# Mutations in an antibody Fv modelled against a DUF448 domain-containing protein

The target is a DUF448 domain-containing protein from Cellulomonadaceae: MSTHVPIRSCVGCRTKDRRSALVRLVIDHRSDDHPVVTVDRSACAPGRGVWVHEHPRCLDRALTTRAFPRGLRTTRAVDLSQVTEWLHTIRR

The starting Fv, with VH and VL each numbered sequentially, is: VH: QVQLVQSEAEVKKPGSSVKVSCKASGGTSNYALISWVRQAPGQGLEWMGGILPVFGATNYAQKFQGRVTITADKSTSTAYMELSSLRSEDTAVYYCARDGNRGYYYGYSGFAYWGQGTLVTVSS VL: DIQMTQSPSSLSASVGDRVTITCRASQSISEAPNWYQQKPGKAPKLLIYAASNLQSGVPSRFSGSGSGTDFTLTISSLQPEDFATYYCQQDYDSPTTFGQGTKVEIK

Folding the sequences together gives this model.
């Protein structure tokens, strides 16, 4: 039985942290029009994901450097509308 | 056609502040990044920071952290860069620049649109 | 911060010449560099984004290539309007940084 704690890199600050300290973002492939980025709180959604601290500084860096589409390796521009709503709740 | 029009040149004394405006007209974007880039006489380009107005998300180069504030007024499509504690080495042309993203798209782009530049001269 | 180093800092060339400008990043930036042209008294103009993508309205004699740390802007046949200063930019990590510029002058 492994006791290793999963480690992931934050796409905002580019430092490693425990998976439990990060939020996963994934592409929802059910849209025919364009890729939609969704917040995967359970970390159970299938497919490639990226990880980010739920912290204003990390989120601002990720947004202003286009880290989400880059980290998700998408060949198309992405729809961030669901991420927008999530970020609104954080910036209170 | 996207156009970025900046405020007029300014002459400032050391220790004061300057606030440069950048008004966008033409095409729409929910996710366009507005950046500020300066160029001292005879020198290269230096990024100062940027803002995504829809989120109010900002990011600053560490060199300017604490002295620069970038804001946006979505109702007037205007971004602002304020630089405080001015020194003679802050004499430069200050550009605003916008990436090429349109609508809800948020993808790879460079700085596709640039303002005409605002000369800020700092002298005693 | 990721440093971008351009080479050469200046060059002289004739109309019709093939011109090559290189840009080296201090660490891997995948395919994140952009290229700009700037003429005296004017704002920079985007030529190439994401290493090799030609911006709309830019003549096809401009091309970009490279990956990782080493990138190249090529002008296949220099025209009179191409005498300018050229900048590379990494847009991979914050802060975004520019190379120091390469001045292309008429011989």
């Amino acid at each position: 039985m492994s006791t290793h704690v999963p480690i992931r890199s934050c796409v905002g600050c580019r430092t490693k942290d425990r998976r439990s300290a990060l939020v996963r973002l994934v592409i929802d492939h059910r849209s025919d029009d364009h890729p939609v980025v969704t917040v995967d709180r359970s970390a159970c959604a299938p497919g490639r994901g990226v990880w980010v601290h739920e912290h204003p500084r990390c989120l601002d860096r990720a947004l202003t450097t286009r880290a989400f589409p880059r980290g998700l390796r998408t060949t198309r521009a992405v729809d961030l509308s669901q991420v927008t709503e999530w970020l609104h709740t954080i910036r209170r | 056609q996207v156009q970025l029009v900046q405020s007029e040149a300014e002459v400032k004394k050391p220790g004061s502040s300057v606030k440069v405006s950048c008004k966008a007209s033409g095409g729409t974007s929910n996710y366009a990044l507005i950046s500020w880039v300066r160029q001292a006489p005879g020198q290269g380009l230096e990024w100062m920071g940027g803002i995504l107005p829809v989120f109010g998300a900002t990011n600053y180069a560490q060199k300017f952290q604490g002295r620069v504030t970038i804001t946006a007024d979505k109702s007037t499509s205007t971004a602002y860069m304020e630089l405080s504690s001015l020194r003679s080495e802050d004499t430069a042309v200050y550009y605003c620049a916008r990436d090429g993203n349109r609508g809800y798209y948020y993808g790879y782009s460079g700085f596709a649109y640039w303002g005409q530049g605002t000369l800020v001269t700092v002298s005693s | 911060d990721i440093q971008m180093t351009q080479s050469p800092s200046s060059l002289s060339a004739s109309v019709g010449d093939r011109v090559t400008i290189t840009c080296r990043a201090s660490q891997s930036i995948s395919e994140a560099p952009n290229w700009y042209q700037q003429k005296p008294g004017k704002a920079p103009k985007l030529l190439i984004y994401a290493a090799s993508n030609l911006q709309s309205g830019v003549p096809s004699r401009f091309s970009g290539s490279g990956s990782g740390t080493d990138f190249t802007l090529t002008i296949s046949s220099l025209q009179p309007e191409d005498f300018a200063t050229y900048y590379c930019q990494q847009d991979y990590d914050s802060p975004t940084t520019f190379g120091q510029g390469t001045k292309v002058e008429i011989k």

All structures and binding outcomes described here are computed rather than measured.

1. VH Y105→F is predicted to leave binding essentially unchanged, and the parent sequence stays. Without its hydroxyl, this CDR-H3 ring moves from target A77 to H34 and D79, while VL Y92 loses its hydrogen bonds to target R14. The hydroxyl appears dispensable.

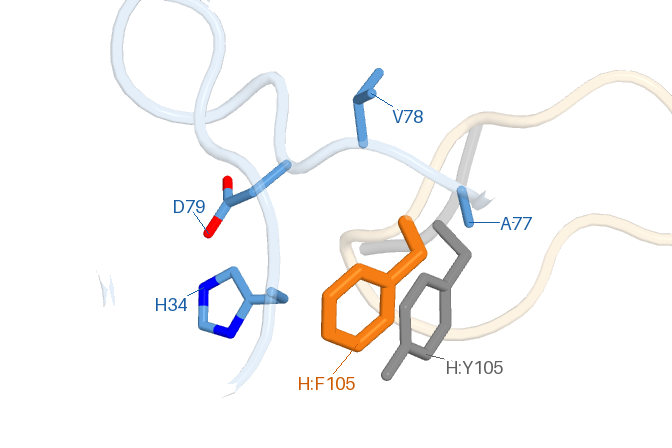
VH Y105→F, with the old side chain in gray, the new in orange, and target H34, A77, V78 and D79 in blue. Each close-up shows one of several predicted models, with close polar atoms joined by dashes; the text goes by what most predictions agree on, which may be fewer bonds.

2. Together, VH F55→Y and T58→Y make little difference to predicted binding and are not kept. In CDR-H2, VH Y55 gains a hydrogen bond to target T84 but gives up nonpolar contact with L63 and L87, possibly an even trade. VH Y58, like the threonine, only grazes the target.

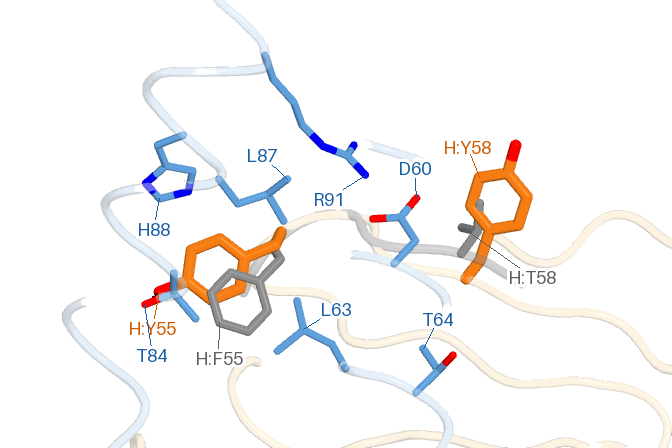
VH F55→Y and T58→Y beside target D60, L63, T64, T84 and L87.

3. VH D99→F with VL Y92→R is predicted to impair binding severely. The variant cannot be placed reliably, so any explanation rests on the old contacts. The first mutation removes a salt bridge to target R66, and the second puts a positive charge where tyrosine lay against target R14 and R70. Either could be costly.

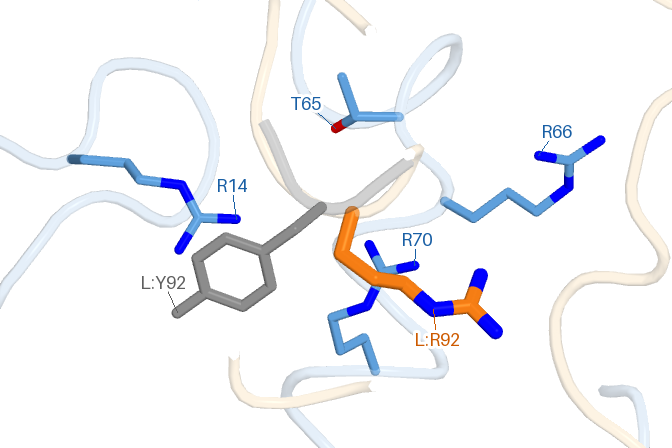
VL Y92→R, overlaid on the parent pose, with target R14, T65, R66 and R70.

4. Combining VH L33→Y, N59→D and S109→N is predicted to diminish binding sharply, and no dependable pose emerges. In the parent sequence, VH L33 and N59 both rest on target T64, the latter with a hydrogen bond, while VH S109 makes a backbone hydrogen bond to target R66. Disruption around T64 is plausible, but no mutation can be singled out.

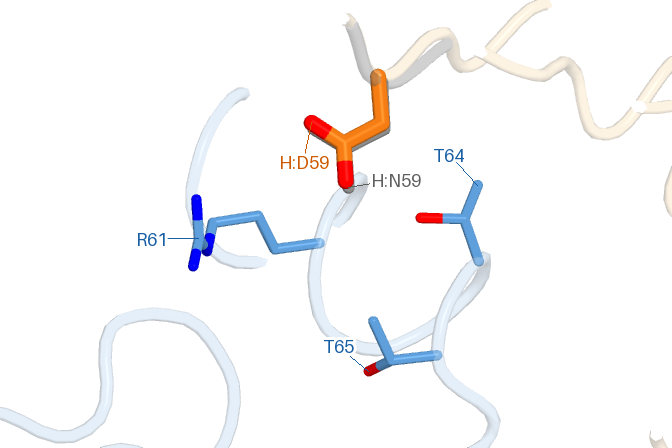
VH N59→D, overlaid on the parent pose, with target R61, T64 and T65.

5. With VH S109→D, predicted binding holds about level, and the parent sequence is retained. Despite their opposite charges, the aspartate only brushes target R66, and the backbone hydrogen bond disappears. New contacts from VH Y105 to target L63, R66 and P69 may compensate.

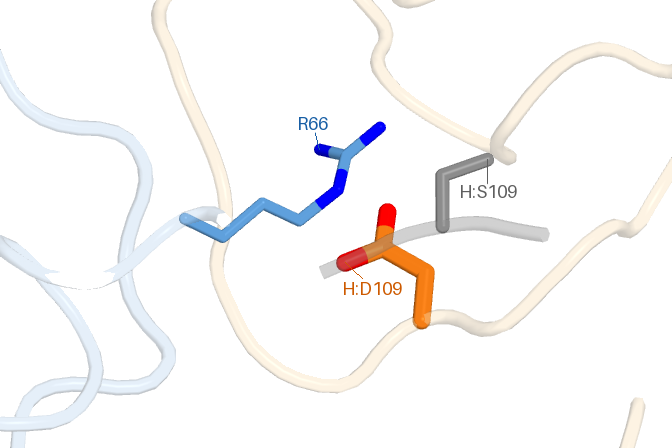
VH S109→D beside target R66.

6. VL Y92→W is predicted to improve binding and enters the parent sequence. The tyrosine in CDR-L3 was shared between target R14 and R70, whereas tryptophan settles on R70 and adds a backbone hydrogen bond to it. A broad aromatic ring suits arginine's flat, charged group, which may explain the gain. Elsewhere, VH F55 now reaches target H88 and R91, though VL D93 loses its salt bridge to target R61.

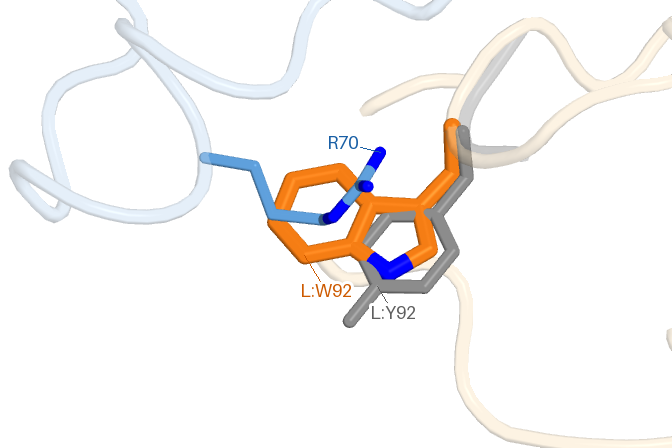
VL Y92→W beside target R70, with the earlier binder overlaid on the new pose.

7. VH F55→E is predicted to impair binding. The phenyl ring lay against target L63, T84, L87, H88 and R91. Glutamate keeps the L87 contact, hydrogen-bonds to H88 and forms a salt bridge with R91, but approaches the like charge of target D60. The polar gains apparently fail to repay that repulsion and the lost packing.

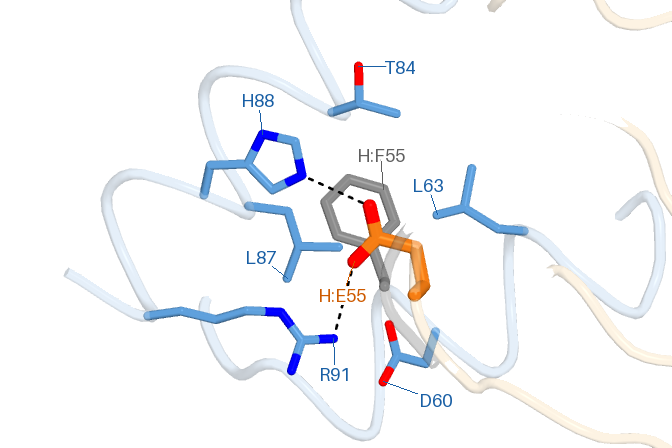
VH F55→E among target D60, L63, T84, L87, H88 and R91.

8. The set of VH L33→W, VH N59→T and VL W92→D is predicted to diminish binding greatly. The original residues met target T64, R61 and R70, respectively. Extra bulk at VH 33 or loss of the ring at VL 92 could be responsible, but the modelled complex is too uncertain to tell.

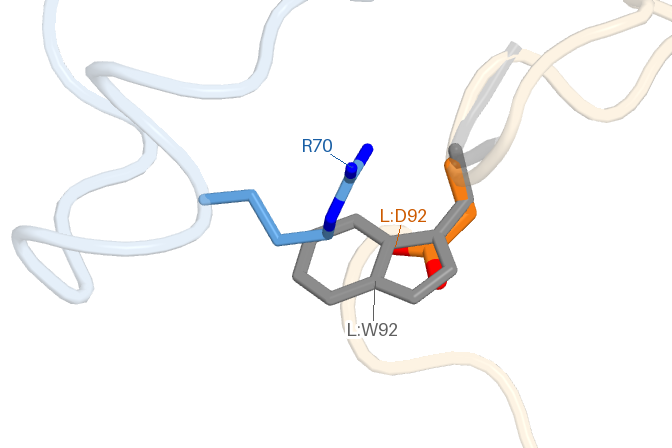
VL W92→D, overlaid on the parent pose, with target R70.

9. Pairing VH V54→P with N59→D is predicted to impair binding. VH D59 turns a hydrogen bond with target R61 into a salt bridge, yet VH F55 loses target H88 and R91, and VH Y31 loses target T84. Proline, itself hardly in contact, may reshape CDR-H2, although this step does not isolate it.

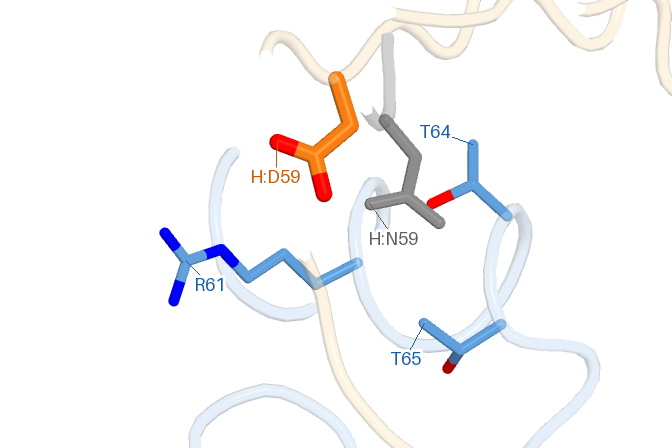
VH N59→D beside target R61, T64 and T65.

10. VH V54→P, this time with VH D99→Y, is predicted to diminish binding. Tyrosine lies against target R66 but cannot reproduce the aspartate's salt bridge, and VH F55 slips off target L63 and T84. Both the missing charge and the proline may contribute.

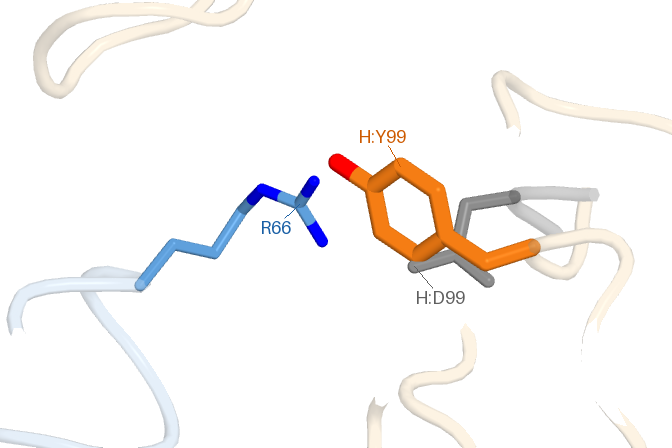
VH D99→Y beside target R66.

11. VH A57→T is predicted to impair binding substantially. Both residues sit against target D60, but several contacts vanish elsewhere, including VH F55 with target R91 and VL S94 with target T65. A branched side chain may fit poorly here, though the contacts do not explain so large an effect.

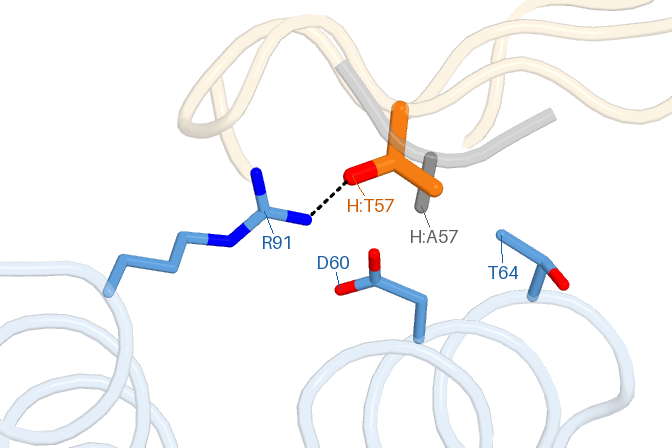
VH A57→T with target D60, T64 and R91.

12. Jointly, VH Y31→S, F55→W and D99→N are predicted to diminish binding steeply, leaving no trustworthy pose. They remove a ring that touched target T84, enlarge the one on target L63 and L87, and neutralize the partner of target R66. Their separate costs are unknown.

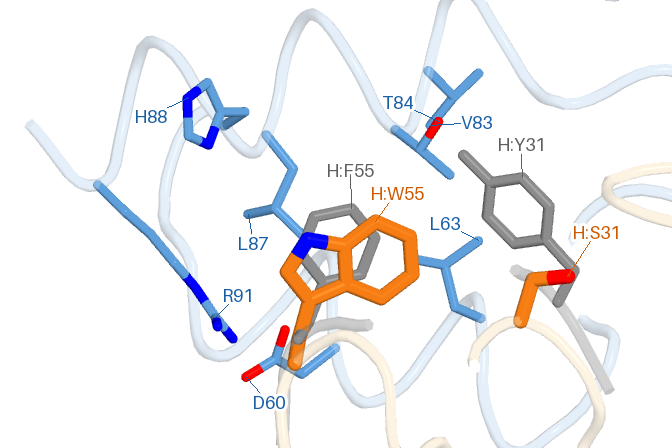
VH F55→W and Y31→S with target residues including L63, V83, T84 and L87.

13. VH Y105→K with VL T96→F is predicted to boost binding, and both join the parent sequence. The tyrosine had been lying on target H34 and D79, whereas lysine merely skims V78. VL F96 comes just within reach of target T64, where threonine had no stable contact. Such faint contacts neither explain the gain nor show which mutation supplies it.

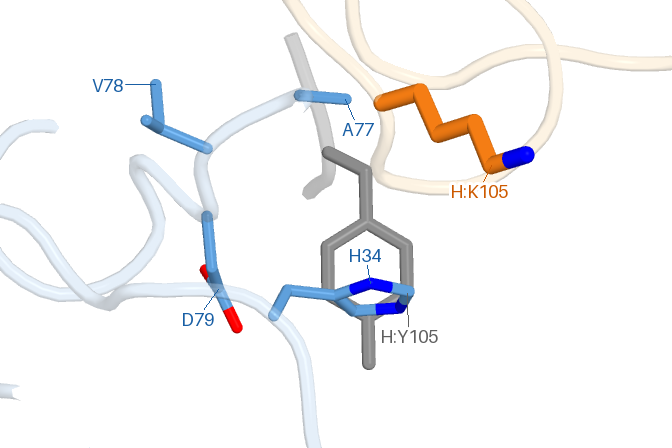
VH Y105→K with target H34, A77, V78 and D79.

14. Introducing VH L33→F and L52→D is predicted to impair binding severely, and the variant's placement is unresolved. The two leucines covered target T64 and L63, respectively. A carboxylate beside nonpolar L63 is probably unfavorable, and the larger ring may crowd T64.

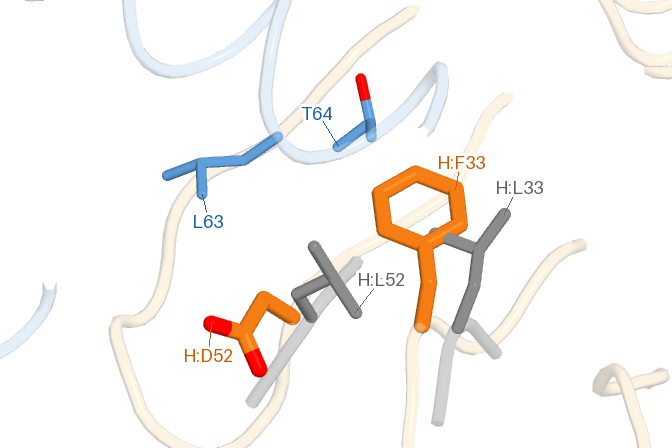
VH L52→D and L33→F, overlaid on the parent pose, with target L63 and T64.

15. The combination of VH Y31→F, VH N101→G and VL W92→R is predicted to diminish binding. Both VH positions had only marginal contacts. The clearest change is at VL 92, where packing against target R70 gives way to a positive charge near target R14, making repulsion a likely but unproven cause.

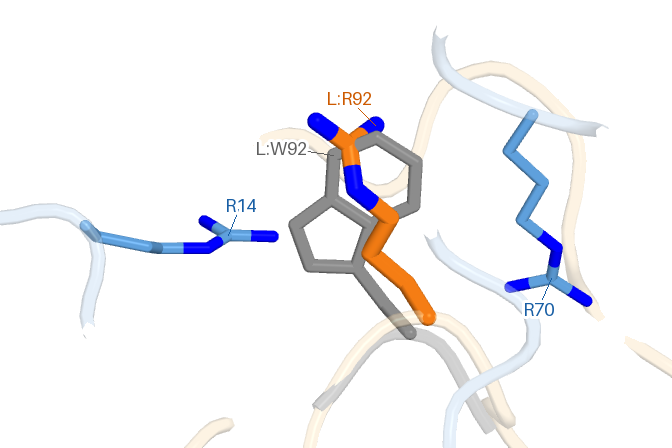
VL W92→R with target R14 and R70.

16. VH R102→I, Y106→F and Y108→H together are predicted to improve binding, and all three pass into the parent sequence. The pose shifts, and neither VH I102 nor H108 holds a steady contact. VH F106, lacking the hydroxyl that bonded to the backbone of target L63, lies on target P69 and R70, while VH Y104 fills the former tyrosine's site. VH Y31, G56 and T58 gain backbone hydrogen bonds to target R66, R91 and D60, respectively, although VL D91 loses its salt bridge to R66. The benefit may stem from this rearrangement as a whole.

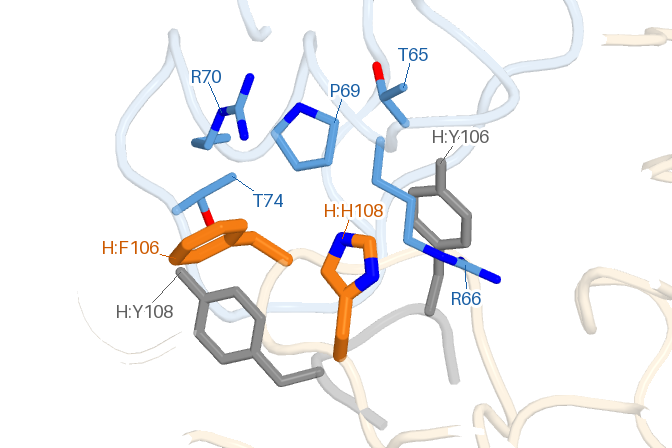
VH Y106→F and Y108→H near target R66, P69, R70 and T74, with the earlier binder overlaid on the new pose.

17. VH L33→I with S109→L is predicted to impair binding, so neither is kept. Isoleucine still meets target T64, and VH L109 makes glancing contact with target R66. The pose moves, however: VH Y31 loses its hydrogen bond to R66, VH L52 leaves T64, and VH F55 exchanges target L80 for L87 and H88. The losses seem to outweigh the gains.

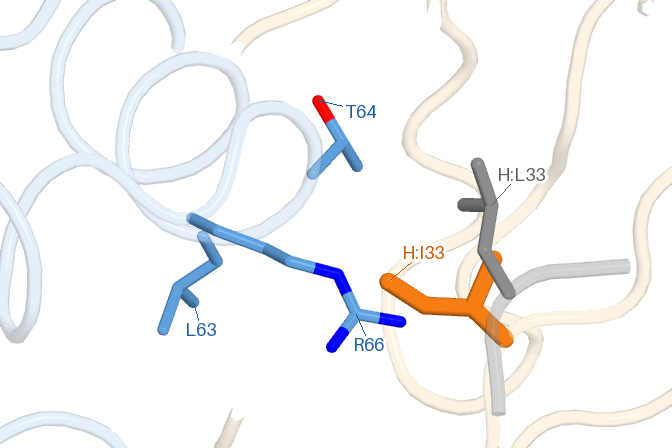
VH L33→I with target L63, T64 and R66.

The best design overall comes from step 16 and is predicted to bind far better than the starting Fv. It carries VH R102→I, Y105→K, Y106→F and Y108→H with VL Y92→W and T96→F: VH: QVQLVQSEAEVKKPGSSVKVSCKASGGTSNYALISWVRQAPGQGLEWMGGILPVFGATNYAQKFQGRVTITADKSTSTAYMELSSLRSEDTAVYYCARDGNIGYKFGHSGFAYWGQGTLVTVSS VL: DIQMTQSPSSLSASVGDRVTITCRASQSISEAPNWYQQKPGKAPKLLIYAASNLQSGVPSRFSGSGSGTDFTLTISSLQPEDFATYYCQQDWDSPFTFGQGTKVEIK

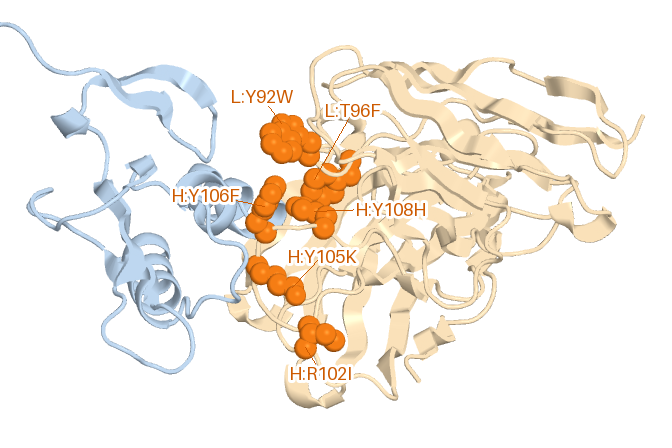
The final complex, with the target in pale blue, the binder in pale orange and side chains that differ from the start as orange spheres.

The predictions favor a binder that covers target L63, T64 and their neighbors with nonpolar and aromatic side chains. VH L33 and L52 lie on this pair, and VH F55 spans target L63, L80 and T84; tyrosine also appears tolerated at VH 55. VH Y104 packs among target L63, R66, P69 and L80, VH F106 rests on target P69 and R70, and VH N59 adds a hydrogen bond to T64. The target's arginines favor acidic or aromatic partners: VH D99 for R66, VL D93 for R14 and R61, and, for R70, VL W92, the only improvement traced to a single mutation.

The predictions argue against glutamate at VH 55 and against enlarging the small alanine at VH 57 to threonine. Less firmly, since these occur only in combinations, they disfavor replacing VH D99, L33 or N59, placing proline at VH 54, and putting a charge at VH 52 or VL 92. A new salt bridge does not improve predicted binding in either step where it comes with lost packing at VH 55.